Q: The target is a STAS domain-containing protein from Pseudomonadota.

Target sequence: MPGDIDPGLLFIEGELTIYRAAELKAALLAAVSRAHAGGHALEVDLAGVTEIDTAGVQLLMLARRSALQLQRQLRLVAHSPAVLEVFELMDLAGWFGDPLLMAAGGNGGGRSVA

Starting minibinder sequence: MEFKYKKENGKEIAVIILDSGQEYYRVLGSLDHAKENQKIIKEIIKSSTPEERKEVLKFVLKEDGKSGIYDEKETEDFLKDLN

Predicted structure:
């Protein structure tokens, strides 16, 4: 049964960076396809991410766009300190609709700066 | 914000100049410098205006696109998503 595989959750550990971009692109797009086949949103858990750079952000944006093209949502369900720092610096909370990052009233992450 | 390019020791370097006059240097085309380059981007963003932040991200997206990881449409979509 497609729904019996956990097609709605992908856990990323370690670096989410340019060094792993090809590997992670393939993994994210495969997870989107599995979630779509299972009829569920894709949830991506980033609590184990030790470092993220701009390429890592691009991978998440690509995966979100891919899911939306298949009429599925991509939700970010946990964040490491490294991910939170980058999302705050780059003002990305609004792009993902992430409640944890939007709690500061829409200024982009909890401690957004200009 | 201004982008300039120069060549030193056989490497191409992007010079990123904020409206404040602060300059930053990024070695292009080198995975050996990728971690330092990302540290530099974080420093630029901390020192930049919101508009400068968008321009830095556009520059980085274009440079990442040259890696072959993302095709032209994917790169254009990233730029649209940033507004």
């Amino acid at each position: 049964m497609p729904g019996d595989i956990d097609p709605g959750l992908l856990f990323i550990e370690g670096e989410l960076t340019i060094y792993r971009a090809a590997e992670l692109k393939a993994a994210l797009l495969a997870a989107v396809s599995r979630a779509h086949a299972g009829g569920h949103a894709l949830e991506v858990d980033l609590a184990g991410v030790t470092e993220i750079d701009t390429a890592g952000v691009q991978l998440l944006m690509l995966a979100r766009r891919s899911a939306l093209q298949l009429q599925r949502q991509l939700r970010l369900v946990a964040h490491s300190p490294a991910v939170l720092e980058v999302f705050e610096l780059m003002d990305l909370a609004g792009w993902f609709g992430d409640p944890l990052l939007m709690a500061a009233g829409g200024n982009g992450g909890g401690r957004s700066v200009a | 914000m201004e982008f300039k390019y120069k060549k030193e020791n056989g490497k191409e370097i992007a010079v990123i100049i904020l409206d404040s006059g602060q300059e930053y240097y990024r070695v292009l085309g080198s995975l050996d410098h990728a971690k330092e380059n990302q540290k530099i981007i974080k420093e630029i963003i901390k020192s930049s205006t919101p508009e400068e932040r968008k321009e830095v991200l556009k520059f980085v997206l274009k440079e990442d696109g040259k890696s072959g990881i993302y095709d032209e449409k994917e790169t254009e979509d990233f730029l649209k998503d940033l507004n």

A: Every structure and every effect on binding described here is predicted by computation, not measured.

Q: What does Ile45Leu + Arg53Lys do in the first round?

A: The modelled interface improves, and this becomes the parent sequence, the one that new replacements build on. In the binder's first helix, Leu45 keeps isoleucine's contact with target Leu89 but drops Met90. In its second helix, Lys53 hydrogen-bonds to the target's Leu89 backbone, as arginine does, and trades contact with Met90 for a salt bridge to Asp91. That charge pair may help, though neither replacement is tested alone.

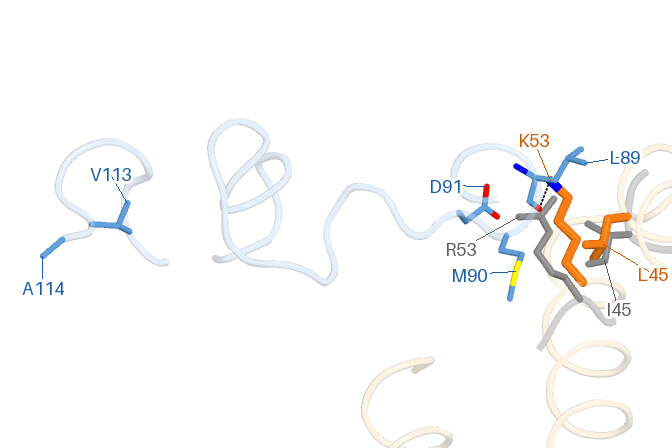
Ile45Leu + Arg53Lys near target Leu89, Met90 and Asp91, with old side chains gray, new ones orange and target residues blue. Throughout, dashed lines are the polar contacts of just the one model drawn; the text goes by what most predictions agree on, which may be fewer bonds.

Q: How does Leu45Val + Leu57Tyr compare?

A: It scores below the parent sequence, which stays. Binder Val45 still touches target Leu89, while Tyr57 in the second helix keeps leucine's contact with target Met90 and adds a hydrogen bond to its backbone. These contacts do not explain the loss.

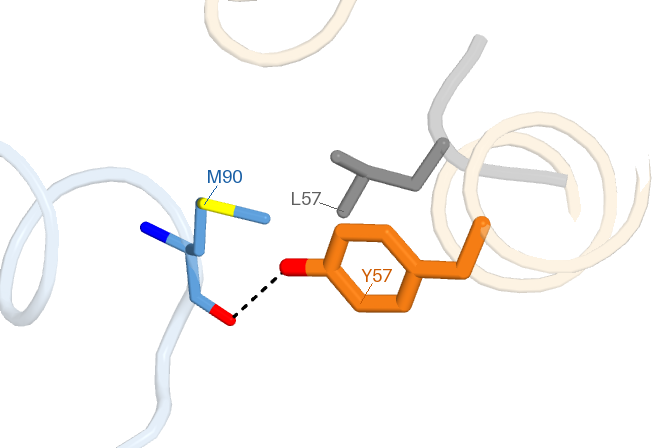
Leu57Tyr beside target Met90.

Q: What about Leu45Glu + Leu82Arg?

A: The predicted loss is large, and both are dropped. Beforehand, binder Leu45 rests on target Leu89, and Leu82 in the third helix only grazes target Leu92. Afterwards, the binder cannot be placed reliably. Putting charges beside these nonpolar side chains is a plausible cause.

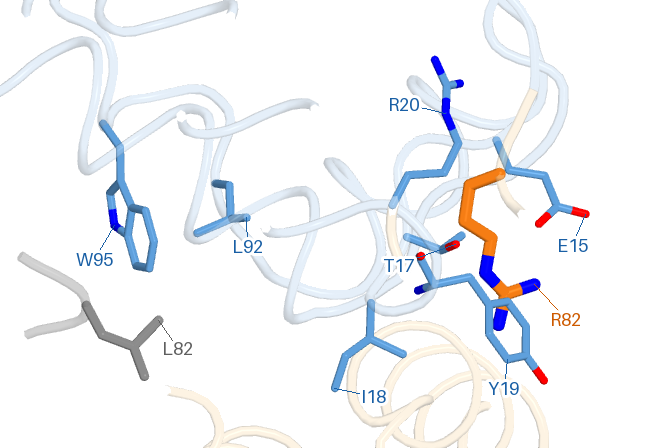
Leu82Arg, with the variant laid onto the parent's pose and target residues including Leu92 and Trp95.

Q: And Leu61Ile on its own?

A: It comes out far ahead in the prediction and becomes the parent sequence. Leucine at this second-helix position hardly reaches target Gln58, whereas isoleucine, branched closer to the backbone, sits against it. Binder Asp64 also gains a hydrogen bond to target Gln58, binder Tyr70 gains one to the target's Leu59 backbone, and binder Phe78 exchanges target Val57 for Leu62. The new shape seems to settle its neighbours too.

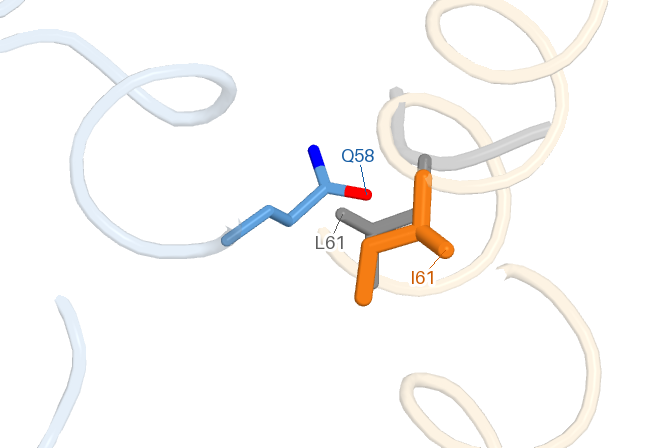
Leu61Ile beside target Gln58.

Q: Where does Phe78Ile + Leu82Tyr land?

A: Below the parent sequence, so it is set aside. In the third helix, binder Phe78 spans target Gln58, Met61 and Leu62, and the smaller isoleucine misses Met61. Binder Tyr82 reaches target Met61 and Leu92, where leucine has no consistent contact. Covering Met61 from there may be a poor substitute for the ring at 78.

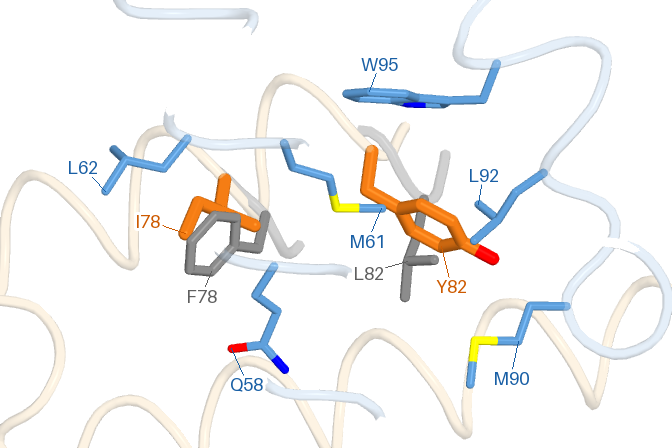
Phe78Ile + Leu82Tyr with target Gln58, Met61, Leu62 and Leu92.

Q: What happens with Asp77Pro + Asp81Leu?

A: The modelled interface deteriorates, and the parent sequence stands. Both third-helix aspartates form salt bridges with target Arg65. Binder Pro77 still touches that arginine and Leu81 still touches target Met61, but both bridges disappear, along with position 81's backbone hydrogen bond to target Trp95. Binder Tyr70 loses its hydrogen bonds as well. Lost charge pairing could be responsible, as could proline's tendency to disturb a helix.

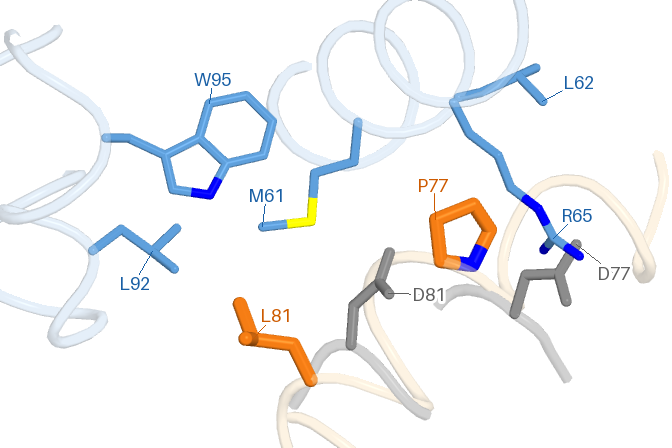
Asp77Pro + Asp81Leu near target Met61, Arg65 and Trp95.

Q: How does Leu45Ile + Asp64Asn + Phe78Ile fare?

A: It scores about level with the parent sequence and is not adopted. Binder Ile45 adds target Met90 to its Leu89 contact. In the second helix, Asn64 keeps aspartate's hydrogen bond to target Gln58 but loses the one to Thr54. Binder Ile78 again covers less than phenylalanine, this time missing target Leu62. Gains and losses may cancel.

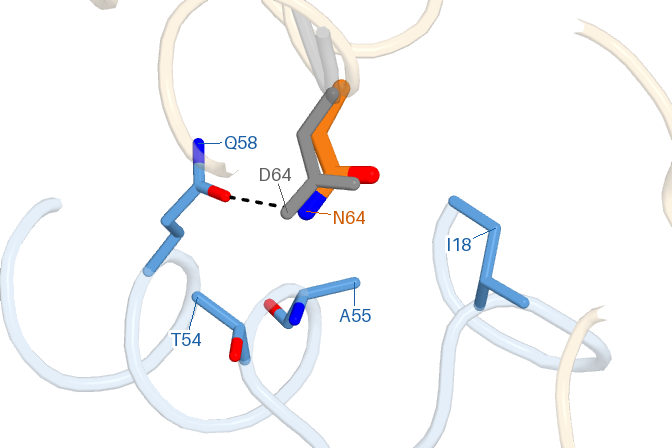
Asp64Asn among target Ile18, Thr54, Ala55 and Gln58.

Q: What comes of Gln38Asn + Lys46Ile + Lys53Tyr?

A: It comes out far behind in the prediction and is discarded. In the first helix, Asn38 keeps glutamine's contact with target Asp53 and adds a hydrogen bond to the Ile52 backbone, while binder Ile46 loses lysine's hold on target Leu89. Binder Tyr53 retains the bond to that leucine's backbone and also leans against it. Removing two positive charges near an acidic stretch of the target may hurt, but the contacts hardly account for so large a loss.

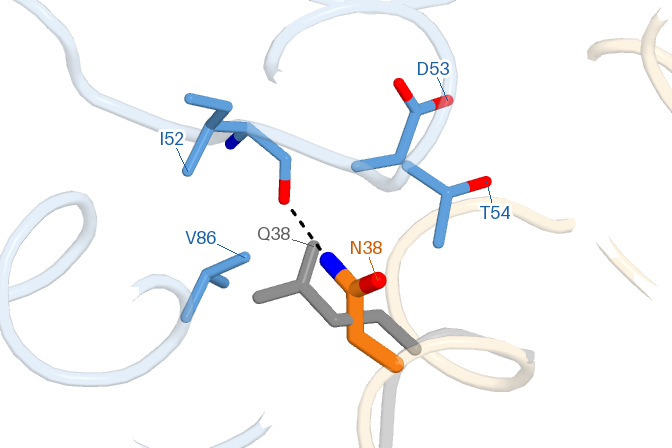
Gln38Asn near target Ile52, Asp53 and Thr54, with the old binder laid onto the new pose.

Q: And the round with Leu57Tyr + Tyr70Phe + Asp81Ala?

A: That is a predicted loss, so nothing carries forward. Binder Tyr57 again bonds to the target's Met90 backbone and now also touches Trp95. In the binder's loop, Phe70 stays against target Gln58, Leu59 and Leu62, but lacks the hydroxyl that bonds to the Ala55 and Leu59 backbones. Binder Ala81 gives up the salt bridge to target Arg65 and only brushes Met61 and Trp95. The lost polar contacts may outweigh the additions.

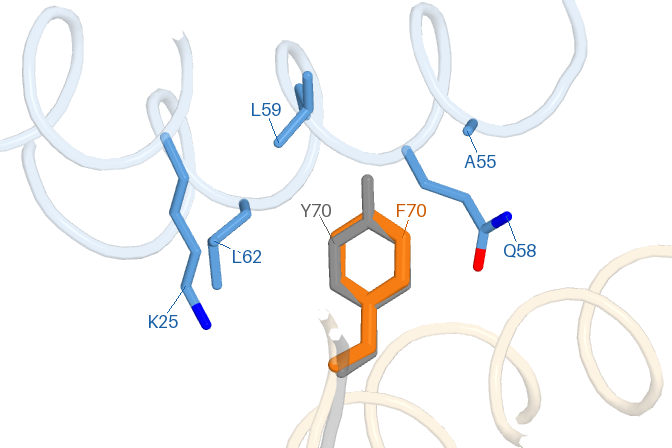
Tyr70Phe with target Ala55, Gln58, Leu59 and Leu62.

Q: What is the result for Leu45Ile + Lys53Val?

A: The pair scores below the parent sequence and is left out. Binder Ile45 again adds target Met90, but Val53 has no lasting contact, whereas lysine hydrogen-bonds to the target's Leu89 backbone. A short, nonpolar side chain cannot supply that bond, which may explain the decline.

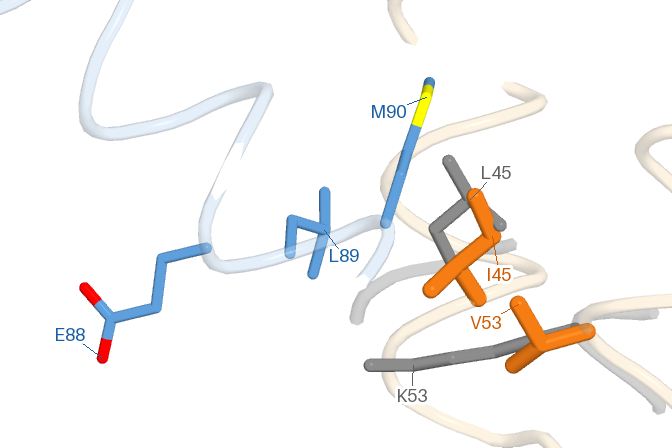
Leu45Ile + Lys53Val near target Glu88, Leu89 and Met90.

Q: How about Tyr70Phe + Phe78Met?

A: The prediction is essentially unchanged, and the parent sequence stays. Binder Phe70 loses tyrosine's hydrogen bonds while still lying against target Gln58, Leu59 and Leu62. Binder Met78 keeps target Gln58 and Met61 but misses Leu62. This suggests that the hydroxyl at 70 is dispensable, at least in this pairing.

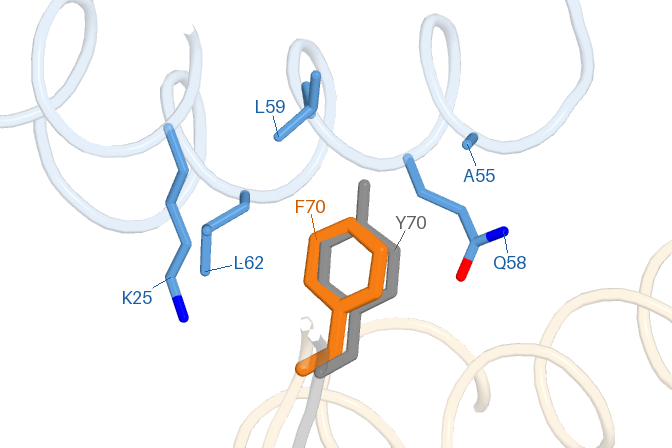
Tyr70Phe amid target Lys25, Ala55, Gln58, Leu59 and Leu62.

Q: What does Lys42Glu + Phe78Trp do?

A: The modelled interface deteriorates sharply, and neither is kept. In the parent sequence, first-helix Lys42 pairs with target Glu85, and binder Phe78 fits against target Gln58, Met61 and Leu62. The variant has no trustworthy placement. Glutamate could repel Glu85, and tryptophan could be too bulky, but these effects cannot be separated.

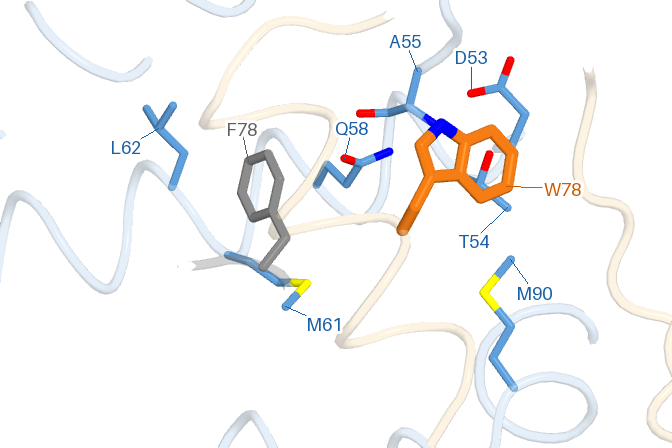
Phe78Trp, with the variant laid onto the parent's pose and target residues including Gln58, Met61 and Leu62.

Q: And Phe78Met alone?

A: It comes out behind in the prediction, so phenylalanine stays. Methionine keeps target Gln58 and Met61 but loses Leu62. Binder Asp64 and Tyr70 also lose hydrogen bonds to target Thr54 and Leu59, respectively. A broad, rigid ring probably supports this patch better than a flexible chain, though the contacts leave unclear why methionine is tolerated alongside Tyr70Phe.

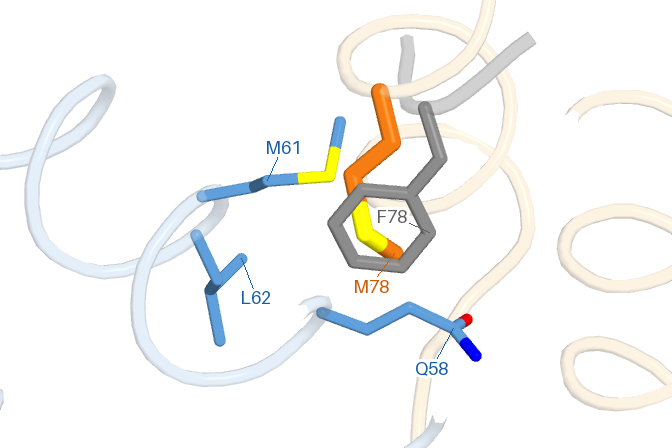
Phe78Met beside target Gln58, Met61 and Leu62.

Q: How does Lys35Tyr + Gln38His + Asp64Tyr compare?

A: It brings a predicted gain and becomes the parent sequence. In the first helix, Tyr35 gives up lysine's salt bridges to target Glu15 and Glu51 and only skims Tyr19. Binder His38 keeps the contact with target Asp53 and adds hydrogen bonds to Glu51 and the Ile52 backbone, while binder Lys42 also picks up that glutamate. Binder Tyr64 trades hydrogen bonds with target Thr54 and Gln58 for packing against nonpolar Ile18 and Ala55. The new contacts apparently outweigh the old, but the credit belongs to the three replacements together.

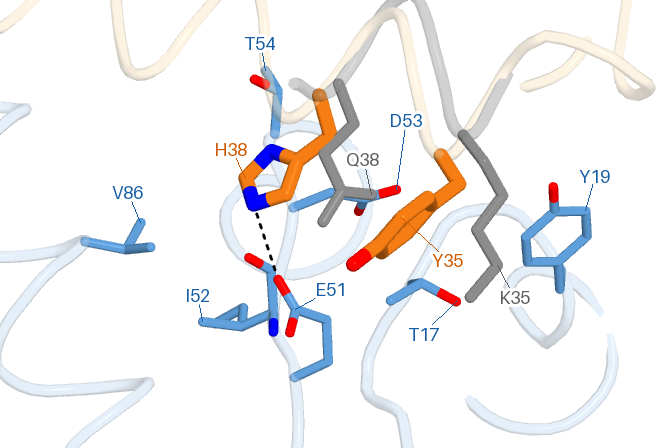
Lys35Tyr + Gln38His near target Tyr19, Glu51, Ile52 and Asp53.

Q: Where does His38Phe + Tyr70Phe + Asp77Asn land?

A: It scores below the new parent sequence and is passed over. Binder Phe38 touches a wider area, including target Val86 and Met90, but cannot make histidine's hydrogen bonds. Binder Phe70 loses the bond to the target's Ala55 backbone, and neutral Asn77 touches target Arg65 without a salt bridge. Extra packing does not seem to repay these polar losses.

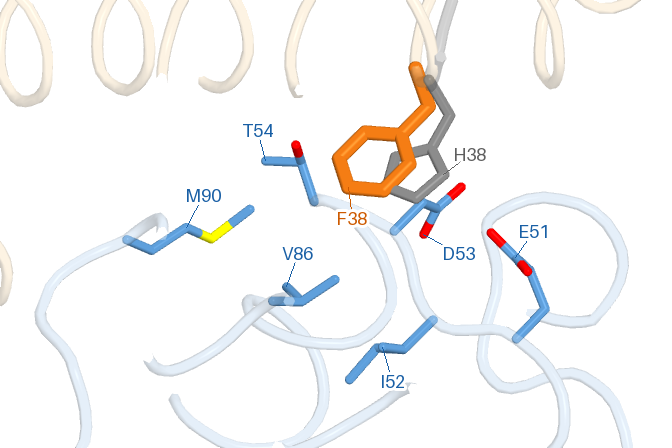
His38Phe with target Glu51, Ile52, Asp53, Val86 and Met90.

Q: What happens with Leu45Asp?

A: There is a large predicted loss, so leucine stays. Binder Leu45 covers target Leu89 and Met90 in this parent sequence, while aspartate reaches only Leu89. Farther away, binder Leu31 loses its hydrogen bond to target Tyr19, and binder His38 its bond to target Glu51, although binder Asp32 and Tyr35 form new ones there. As the earlier glutamate also suggests, an acidic group probably pays heavily for shedding water against this nonpolar patch.

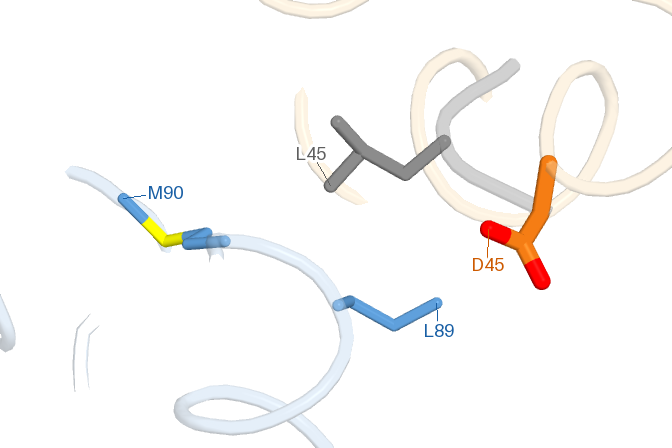
Leu45Asp beside target Leu89 and Met90.

Q: Which design ranks highest overall?

A: The one carrying Lys35Tyr + Gln38His + Ile45Leu + Arg53Lys + Leu61Ile + Asp64Tyr. It scores far above the start, and its interface is predicted with confidence.

Its sequence: MEFKYKKENGKEIAVIILDSGQEYYRVLGSLDHAYENHKIIKEILKSSTPEEKKEVLKFVIKEYGKSGIYDEKETEDFLKDLN

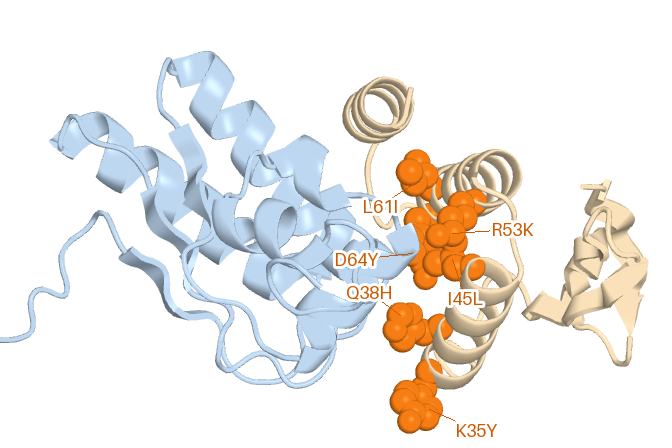
The whole final complex, with the target pale blue, the binder pale orange and side chains that differ from the start as orange spheres.

Q: What does this target want from a binder?

A: The predictions favor nonpolar packing bordered by matched polar groups. On the binder, that means leucine or isoleucine at 45 and leucine at 57 for the target's Leu89 and Met90 patch. Around target Gln58, they favor binder Ile61, the clearest single gain, with an aromatic ring at 70 and phenylalanine at 78. Binder Tyr64 extends the packing to target Ile18 and Ala55.

The polar preferences rest on combined replacements and are less certain. They point to a hydrogen-bonding residue such as histidine at binder position 38 for target Glu51 and Ile52, lysine at 42 for target Glu51 and Glu85, lysine at 53 for the target's Leu89 backbone and Asp91, and aspartates at 77 and 81 for target Arg65.

The predictions disfavor a negative charge at binder position 45 most directly. They also count against combinations that reverse the charge at 42, remove the lysines at 46 and 53, or break the salt bridges to target Arg65, even where new contacts appear in exchange.